Substitutions in an antibody Fv against a ParE-like toxin

The target is a bacterial ParE-like toxin domain-containing protein.

Target sequence: MKLVFTEKFKKDYKKLSPAIQRQTDKKLKFFAEKPFHTSFRIKKMQSKVGIYEASINMQYRFLFQIDGSTCILLRIGKHNILEK

Starting Fv, numbered sequentially along each chain: VH: EVQLQESGPSLVKPSQTLSLTCSVTGDSVATGLWSWIRKFPGNKLEYMGYISQSGSTYYHPSLKSRISITRDTSKNQHYLQLSSVTTEDTATYYCANFIASYWGEGTLVTVSA VL: DIVLTQSPATLSVTPGDSVSLSCRASQSIGQALHWYQQKSHESPRLLIKYVSDLQSGIPSRFSGSGSGTDFTLSINSVETEDFGMYFCQQTYKEPLTFGGGTKLEIK

This is the structural model for those sequences.
Amino acid sequence: MKLVFTEKFKKDYKKLSPAIQRQTDKKLKFFAEKPFHTSFRIKKMQSKVGIYEASINMQYRFLFQIDGSTCILLRIGKHNILEK
Amino acid sequence: EVQLQESGPSLVKPSQTLSLTCSVTGDSVATGLWSWIRKFPGNKLEYMGYISQSGSTYYHPSLKSRISITRDTSKNQHYLQLSSVTTEDTATYYCANFIASYWGEGTLVTVSA
Amino acid sequence: DIVLTQSPATLSVTPGDSVSLSCRASQSIGQALHWYQQKSHESPRLLIKYVSDLQSGIPSRFSGSGSGTDFTLSINSVETEDFGMYFCQQTYKEPLTFGGGTKLEIK
Repeated sequence: MKLVFTEKFKKDYKKLSPAIQRQTDKKLKFFAEKPFHTSFRIKKMQSKVGIYEASINMQYRFLFQIDGSTCILLRIGKHNILEK
Repeated sequence: EVQLQESGPSLVKPSQTLSLTCSVTGDSVATGLWSWIRKFPGNKLEYMGYISQSGSTYYHPSLKSRISITRDTSKNQHYLQLSSVTTEDTATYYCANFIASYWGEGTLVTVSA
Repeated sequence: DIVLTQSPATLSVTPGDSVSLSCRASQSIGQALHWYQQKSHESPRLLIKYVSDLQSGIPSRFSGSGSGTDFTLSINSVETEDFGMYFCQQTYKEPLTFGGGTKLEIK
């Protein structure tokens, strides 16, 4: 899976603790290789067509779109914040 | 525009190795996920496997001992090899991307003595 | 392995009819269900991803619904170019699997 990082995702990422950043880096590398793995718990977002949520860990999630062969990373943060 | 085209032999004898090439234009095989899917007589589709951006592979468990998916990033091609074929491997073979939003034209391969 | 059962196997209709095609999973797959169309002498084409997300360039007469184990592809007012095979696919768990297909044919 080809990953494209938006400016908003990069800003969100910079706000994460170093420990969460390391977990994010590891999870995104794994996502690029095996996006169908059940640990990502992929869900559709209710408010927008074509936007999906996947897990970093129990608390942190990221939002993405799929455009052809590209995964566009939109946001990252705590689960409750991304639901808005 | 992304385009995929399969090439290879249309007839293979039992016990031989089936070898197919997918040529990709409009995108790079060095990035993304690139798959092989086949359609049997009777319209049954099987997802055979893929090669990832790092060069790691996923294979359908029933094919694991016989399948190899490789690539040549300088030629922008990826390849399917299926060894020890039987008549049950007669199918139309397609190359595709992740969630198959792009498909090749397909190539019918017949396995016959 | 997750089995996807499509019904009916064949559906005969007149252009202008509205139809629903069923895909049923052997276990819950959440929303990881996709729909493809294959016309005669053509490669498959992605219609809908994740149950209801219409692929770009696909006419709005196509729609999808369902969750868990029961999924439906609906075609509102079938057109002559819509005849062909329709397949569902799950991407919830490896191995990735397709349904057996539904043939949509002219009555």

All structures and effects described here come from computational prediction, not measurement.

Is heavy-chain T31W with light-chain D53H and T91W a neutral change for predicted binding?

Prediction: No, it is highly detrimental. In the starting design, light-chain Asp53 forms a salt bridge with target Lys44 and a hydrogen bond with target Tyr52. Heavy-chain Thr31 rests against target Lys2, and light-chain Thr91 grazes target Phe36. The variant has no reliable pose, so lost charge pairing and crowding by the tryptophans are only possible explanations. The starting design remains the running best.

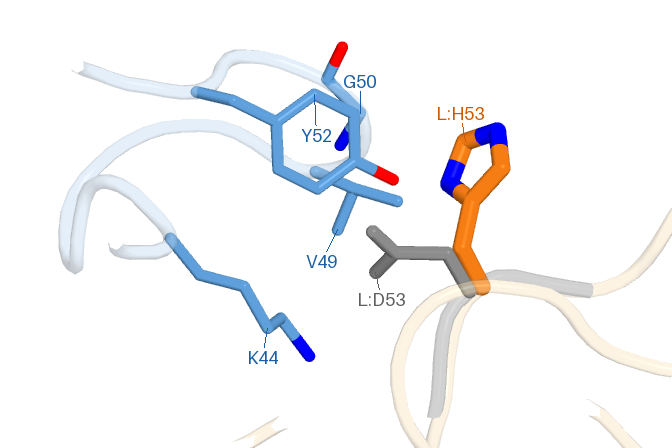
Light-chain D53H is overlaid on the starting pose near target Lys44 and Tyr52, with the old side chain gray, the new one orange and target residues blue. Dashes in these pictures mark polar contacts in a single prediction; the text counts only contacts that most of the models share.

Do heavy-chain T31H and Q53Y with light-chain T91A give better predicted affinity than the running best has?

Prediction: No, much poorer affinity. Heavy-chain Thr31 lies against target Lys2, heavy-chain Gln53 brushes target Met1, Lys2 and Glu33, and light-chain Thr91 just reaches target Phe36. These modest contacts do not explain so large a loss, and the new ones are uncertain. The variant is dropped.

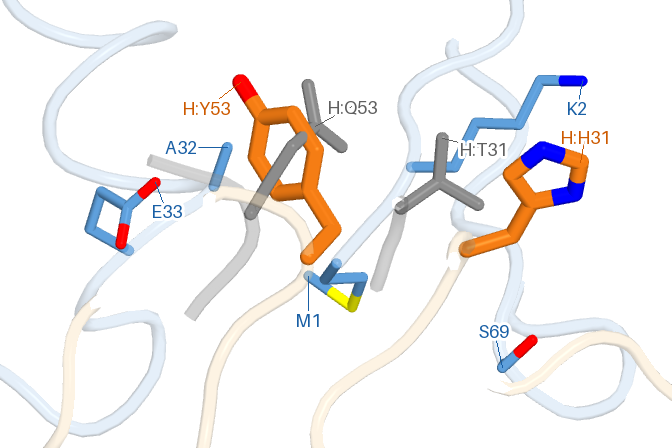
Heavy-chain Q53Y and T31H are shown with target Met1, Lys2 and Glu33.

Does the light-chain A32N variant represent an improvement in modelled binding?

Prediction: Yes, an improvement. The alanine in CDR-L1 has no consistent target contact, whereas the longer asparagine lightly touches target Ile42. Light-chain Lys93 also settles against target Thr38, suggesting a closer fit of the light chain. This becomes the running best.

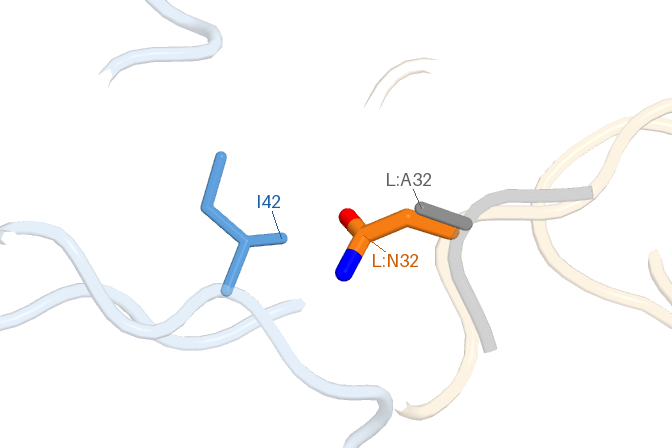
Light-chain A32N is shown beside target Ile42.

What is the verdict on heavy-chain G32I with S54K: a help, a hindrance or neither for predicted binding?

Prediction: A major hindrance. Heavy-chain Gly32 skims target Met1 and Lys2, while heavy-chain Ser54 hydrogen-bonds to target Glu33 through both backbone and side chain. The variant cannot be placed with confidence. Isoleucine may not fit where glycine sits, and lysine, despite its complementary charge, may be too long to replace serine. Neither is kept.

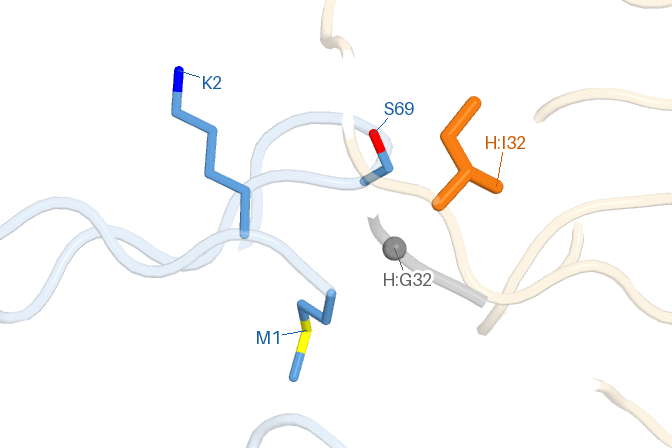
Heavy-chain G32I is shown with target Met1, Lys2 and Ser69.

Is heavy-chain F98V with A100Y neutral as far as computed binding goes?

Prediction: No, it is beneficial. In CDR-H3, Phe98 contacts target Met1, Pro35 and Phe36, and valine keeps only the last. Heavy-chain Tyr100 brushes target Phe36, where alanine makes no steady contact. Heavy-chain Thr31 trades its packing for backbone hydrogen bonds with target Met1 and Lys2, and heavy-chain Gln53 bonds to the Met1 backbone, although heavy-chain Tyr50 loses contact with target Phe36. The pair may let the target's N-terminus settle more favorably, and both are carried forward.

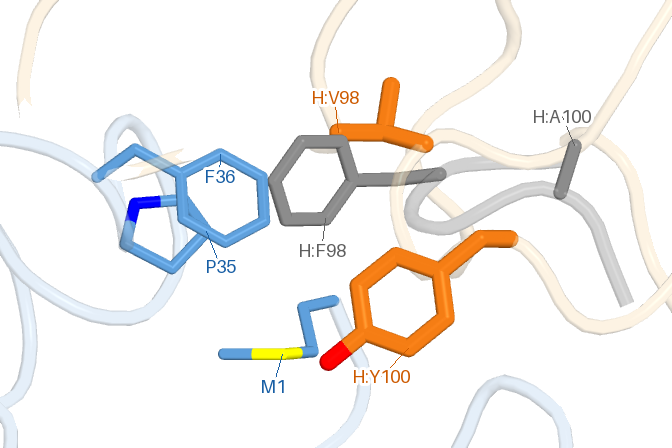
Heavy-chain F98V and A100Y are shown with target Met1, Pro35 and Phe36.

Are heavy-chain S52K and light-chain Q31E expected to give better affinity than the running best has?

Prediction: No, far poorer affinity. Heavy-chain Ser52 hydrogen-bonds to target Glu33, and light-chain Gln31 to the backbone of target Lys44. Both substitutions offer opposite charges to those partners, yet no dependable pose emerges. Hydrogen-bond geometry may matter more: lysine is much longer than serine, and glutamate lacks glutamine's donor group. The running best stands.

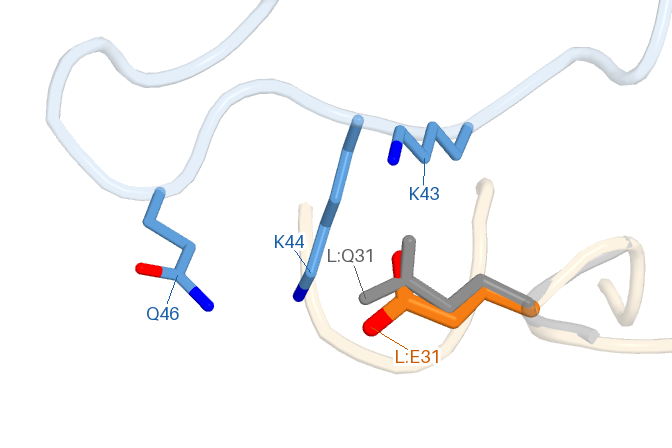
Light-chain Q31E is shown with target Lys43, Lys44 and Gln46.

Does the variant with heavy-chain L33N, S54T and S101T improve predicted binding?

Prediction: Yes, it does. Heavy-chain Leu33 lies against target Met1 and Pro35, whereas asparagine keeps the Met1 contact and hydrogen-bonds to the backbone of target Met1, Ala32 and Glu33. Heavy-chain Thr54 retains a side-chain bond to target Glu33 and exchanges the backbone bond for packing. Heavy-chain Thr101 adds a bond to the backbone of target Gly68.

Heavy-chain Ser56 and Tyr58 also gain bonds to target Glu33, while heavy-chain Ser52 and Val98 lose some packing. The richer polar network plausibly explains the gain, though no single substitution can be credited. All three join the running best.

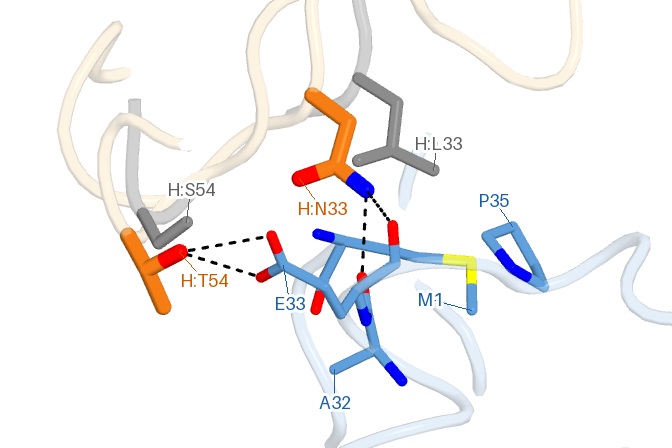
Heavy-chain L33N and S54T are shown with target Met1, Ala32, Glu33 and Pro35.

Would heavy-chain S56H with light-chain D53Y help modelled binding, hinder it or do neither?

Prediction: It would hinder it severely. The substitutions remove the serine hydroxyl that bonds to target Glu33 and the aspartate that engages target Lys44 and Tyr52. The new contacts are unresolved, but bulky rings may disrupt either polar site. The variant is set aside.

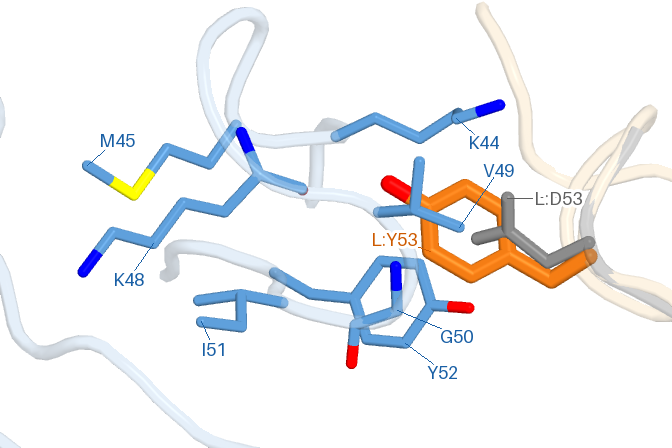
Light-chain D53Y is overlaid on the earlier pose near target Lys44, Gly50 and Tyr52.

Is heavy-chain I99Q with light-chain D53N and E94Y predicted to be neutral for binding?

Prediction: No, it is strongly detrimental. Heavy-chain Ile99 nestles against target Phe36, Ile66 and Ser69. Light-chain Asp53 and Glu94 form salt bridges with target Lys44 and Lys34, respectively. No trustworthy pose results, perhaps because both charges vanish while a polar amide enters a largely hydrophobic patch. None is retained.

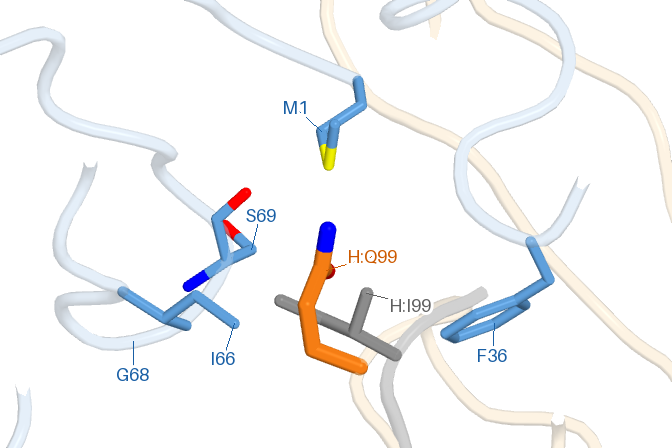
Heavy-chain I99Q is overlaid on the earlier pose near target Phe36, Ile66 and Ser69.

Does heavy-chain D27A with light-chain S52N and D53V raise computed affinity above the running best?

Prediction: No, it falls sharply. Heavy-chain Asp27 hydrogen-bonds to target Ser69, while light-chain Ser52 and Asp53 both hold target Lys44. Alanine and valine side chains cannot make such bonds, and the variant, whose placement is uncertain, is discarded. Each replacement of light-chain Asp53 accompanies a large loss, which suggests it matters, but none is tested alone.

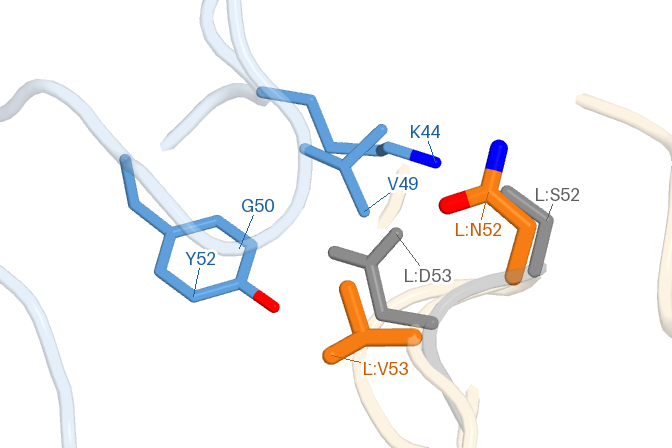
Light-chain D53V and S52N are overlaid on the earlier pose near target Lys44 and Tyr52.

Does the heavy-chain N33P, Y50E and T54V variant represent an improvement in expected binding?

Prediction: No, a large regression. All three original residues hydrogen-bond to target Glu33, through its backbone or side chain. Without a credible new pose, the reasons are inferred: proline and valine remove side-chain donors, and glutamate may repel target Glu33. The running best is unchanged.

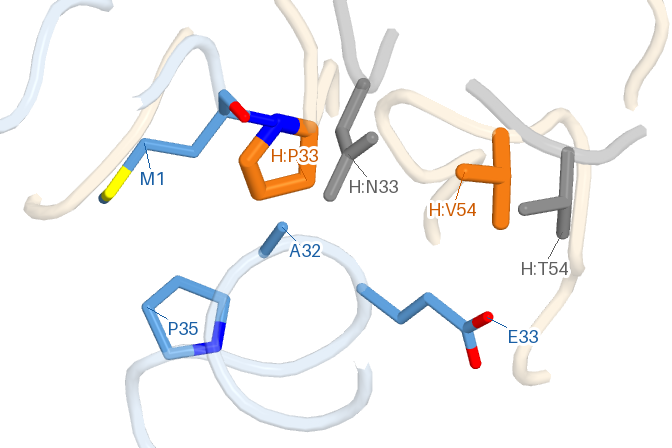
Heavy-chain N33P and T54V are shown with target Met1, Ala32 and Glu33.

What is the verdict on heavy-chain Y102T for predicted binding: a help, a hindrance or neither?

Prediction: A serious hindrance. The tyrosine in CDR-H3 lies against target Gly68 and Ser69, whereas threonine makes no lasting contact. Neighboring heavy-chain Thr101 also loses its packing against target Gly68, although heavy-chain Ser52 regains packing with target Glu33. This lone substitution suggests that the ring's reach is needed to cover the target loop. Tyrosine stays.

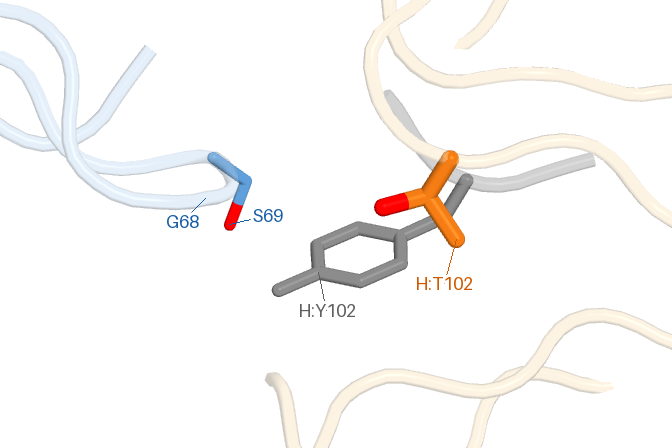
Heavy-chain Y102T is shown with target Gly68 and Ser69.

Is light-chain K49R with Y50M a neutral change for modelled binding?

Prediction: No, it is beneficial. At framework position 49, arginine keeps lysine's contact with target Tyr52 and also reaches target Ile66. In CDR-L2, methionine preserves tyrosine's contacts with target Ile42, Lys44 and Tyr52, including the backbone hydrogen bond to Lys44, and adds target Lys43. Light-chain Asn32 now bonds to the backbone of target Ile42. Long, flexible side chains may follow this strand surface more closely. Both enter the running best.

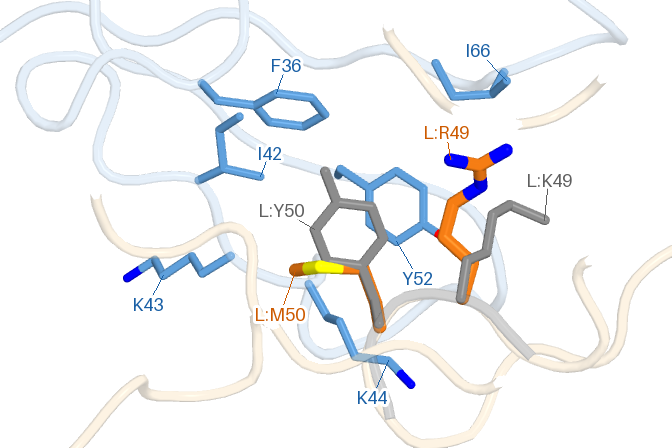
Light-chain Y50M and K49R are shown with target Ile42, Lys43, Lys44, Tyr52 and Ile66.

Do heavy-chain D27N and light-chain N32R give better predicted affinity than the running best has?

Prediction: No, much poorer affinity. Heavy-chain Asp27 pairs with target Lys2 and bonds to target Ser69, while light-chain Asn32 bonds to the target backbone at Ile42. The new arrangement is unclear, but losing the salt bridge or crowding that backbone with arginine could be responsible. Neither is adopted.

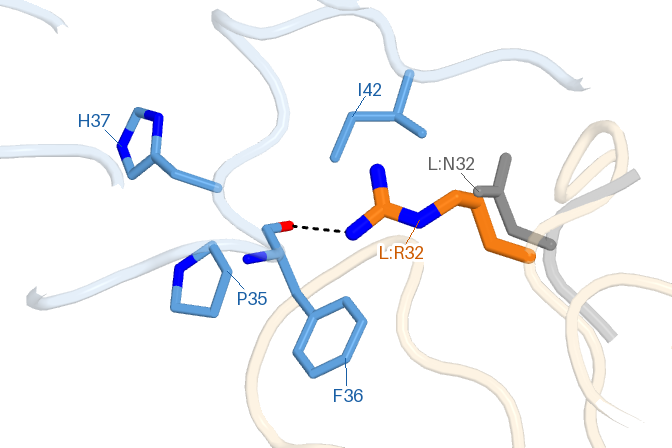
Light-chain N32R is shown with target Phe36, His37 and Ile42.

Is the heavy-chain Y50R and Y58R variant an improvement in computed binding?

Prediction: No, a steep regression. Heavy-chain Tyr50 bonds to the backbone of target Glu33, while heavy-chain Tyr58 bonds to its side chain and leans on target Glu33 and Lys34. No convincing pose is found. The arginines may lack the shape the rings supply, or be repelled by target Lys34. Both tyrosines stay.

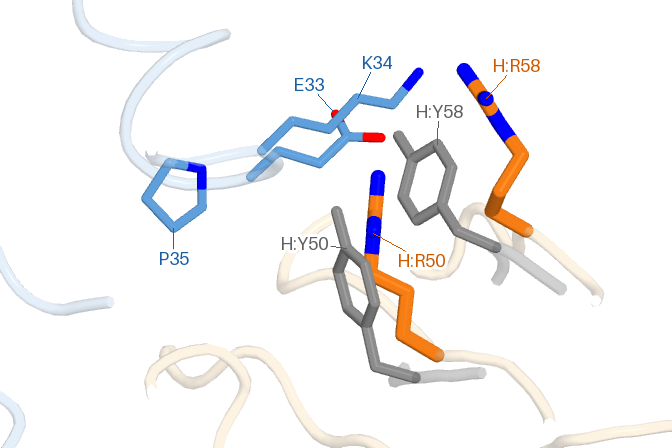
Heavy-chain Y58R and Y50R are shown with target Glu33, Lys34 and Pro35.

The overall best carries heavy-chain L33N, S54T, F98V, A100Y and S101T with light-chain A32N, K49R and Y50M. Its interface is confidently modelled, and it is predicted to bind far better than the starting design.

Final sequence: VH: EVQLQESGPSLVKPSQTLSLTCSVTGDSVATGNWSWIRKFPGNKLEYMGYISQTGSTYYHPSLKSRISITRDTSKNQHYLQLSSVTTEDTATYYCANVIYTYWGEGTLVTVSA VL: DIVLTQSPATLSVTPGDSVSLSCRASQSIGQNLHWYQQKSHESPRLLIRMVSDLQSGIPSRFSGSGSGTDFTLSINSVETEDFGMYFCQQTYKEPLTFGGGTKLEIK

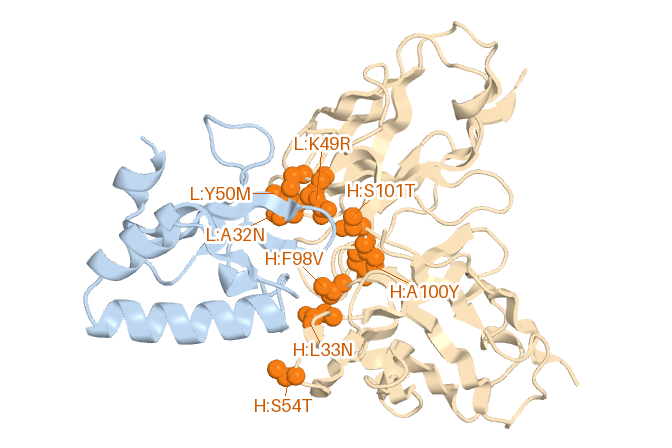
The final complex shows the target in pale blue and the binder in pale orange, with side chains that differ from the start as orange spheres.

Against this target, the predictions favor neutral hydrogen-bonding groups around target Glu33: small hydroxyl residues at heavy-chain positions 52, 54 and 56, and tyrosines at 50 and 58. They favor amides facing the target backbone, with heavy-chain Asn33 and Gln53 near target Met1, and light-chain Gln31 and Asn32 at target Lys44 and Ile42. Acidic residues suit the lysines, pairing heavy-chain Asp27 with target Lys2, and light-chain Asp53 and Glu94 with target Lys44 and Lys34.

For packing, they favor heavy-chain Ile99 and light-chain Thr91 and Leu96 around target Phe36, heavy-chain Thr101 and Tyr102 on the target's Gly68 loop, and flexible light-chain Arg49 and Met50 across its strands. They disfavor shortening heavy-chain Tyr102 to threonine. Less certainly, since those substitutions come in groups, they also disfavor removing the acidic partners or putting long charged residues into the hydrogen-bond network, even where the charges look complementary.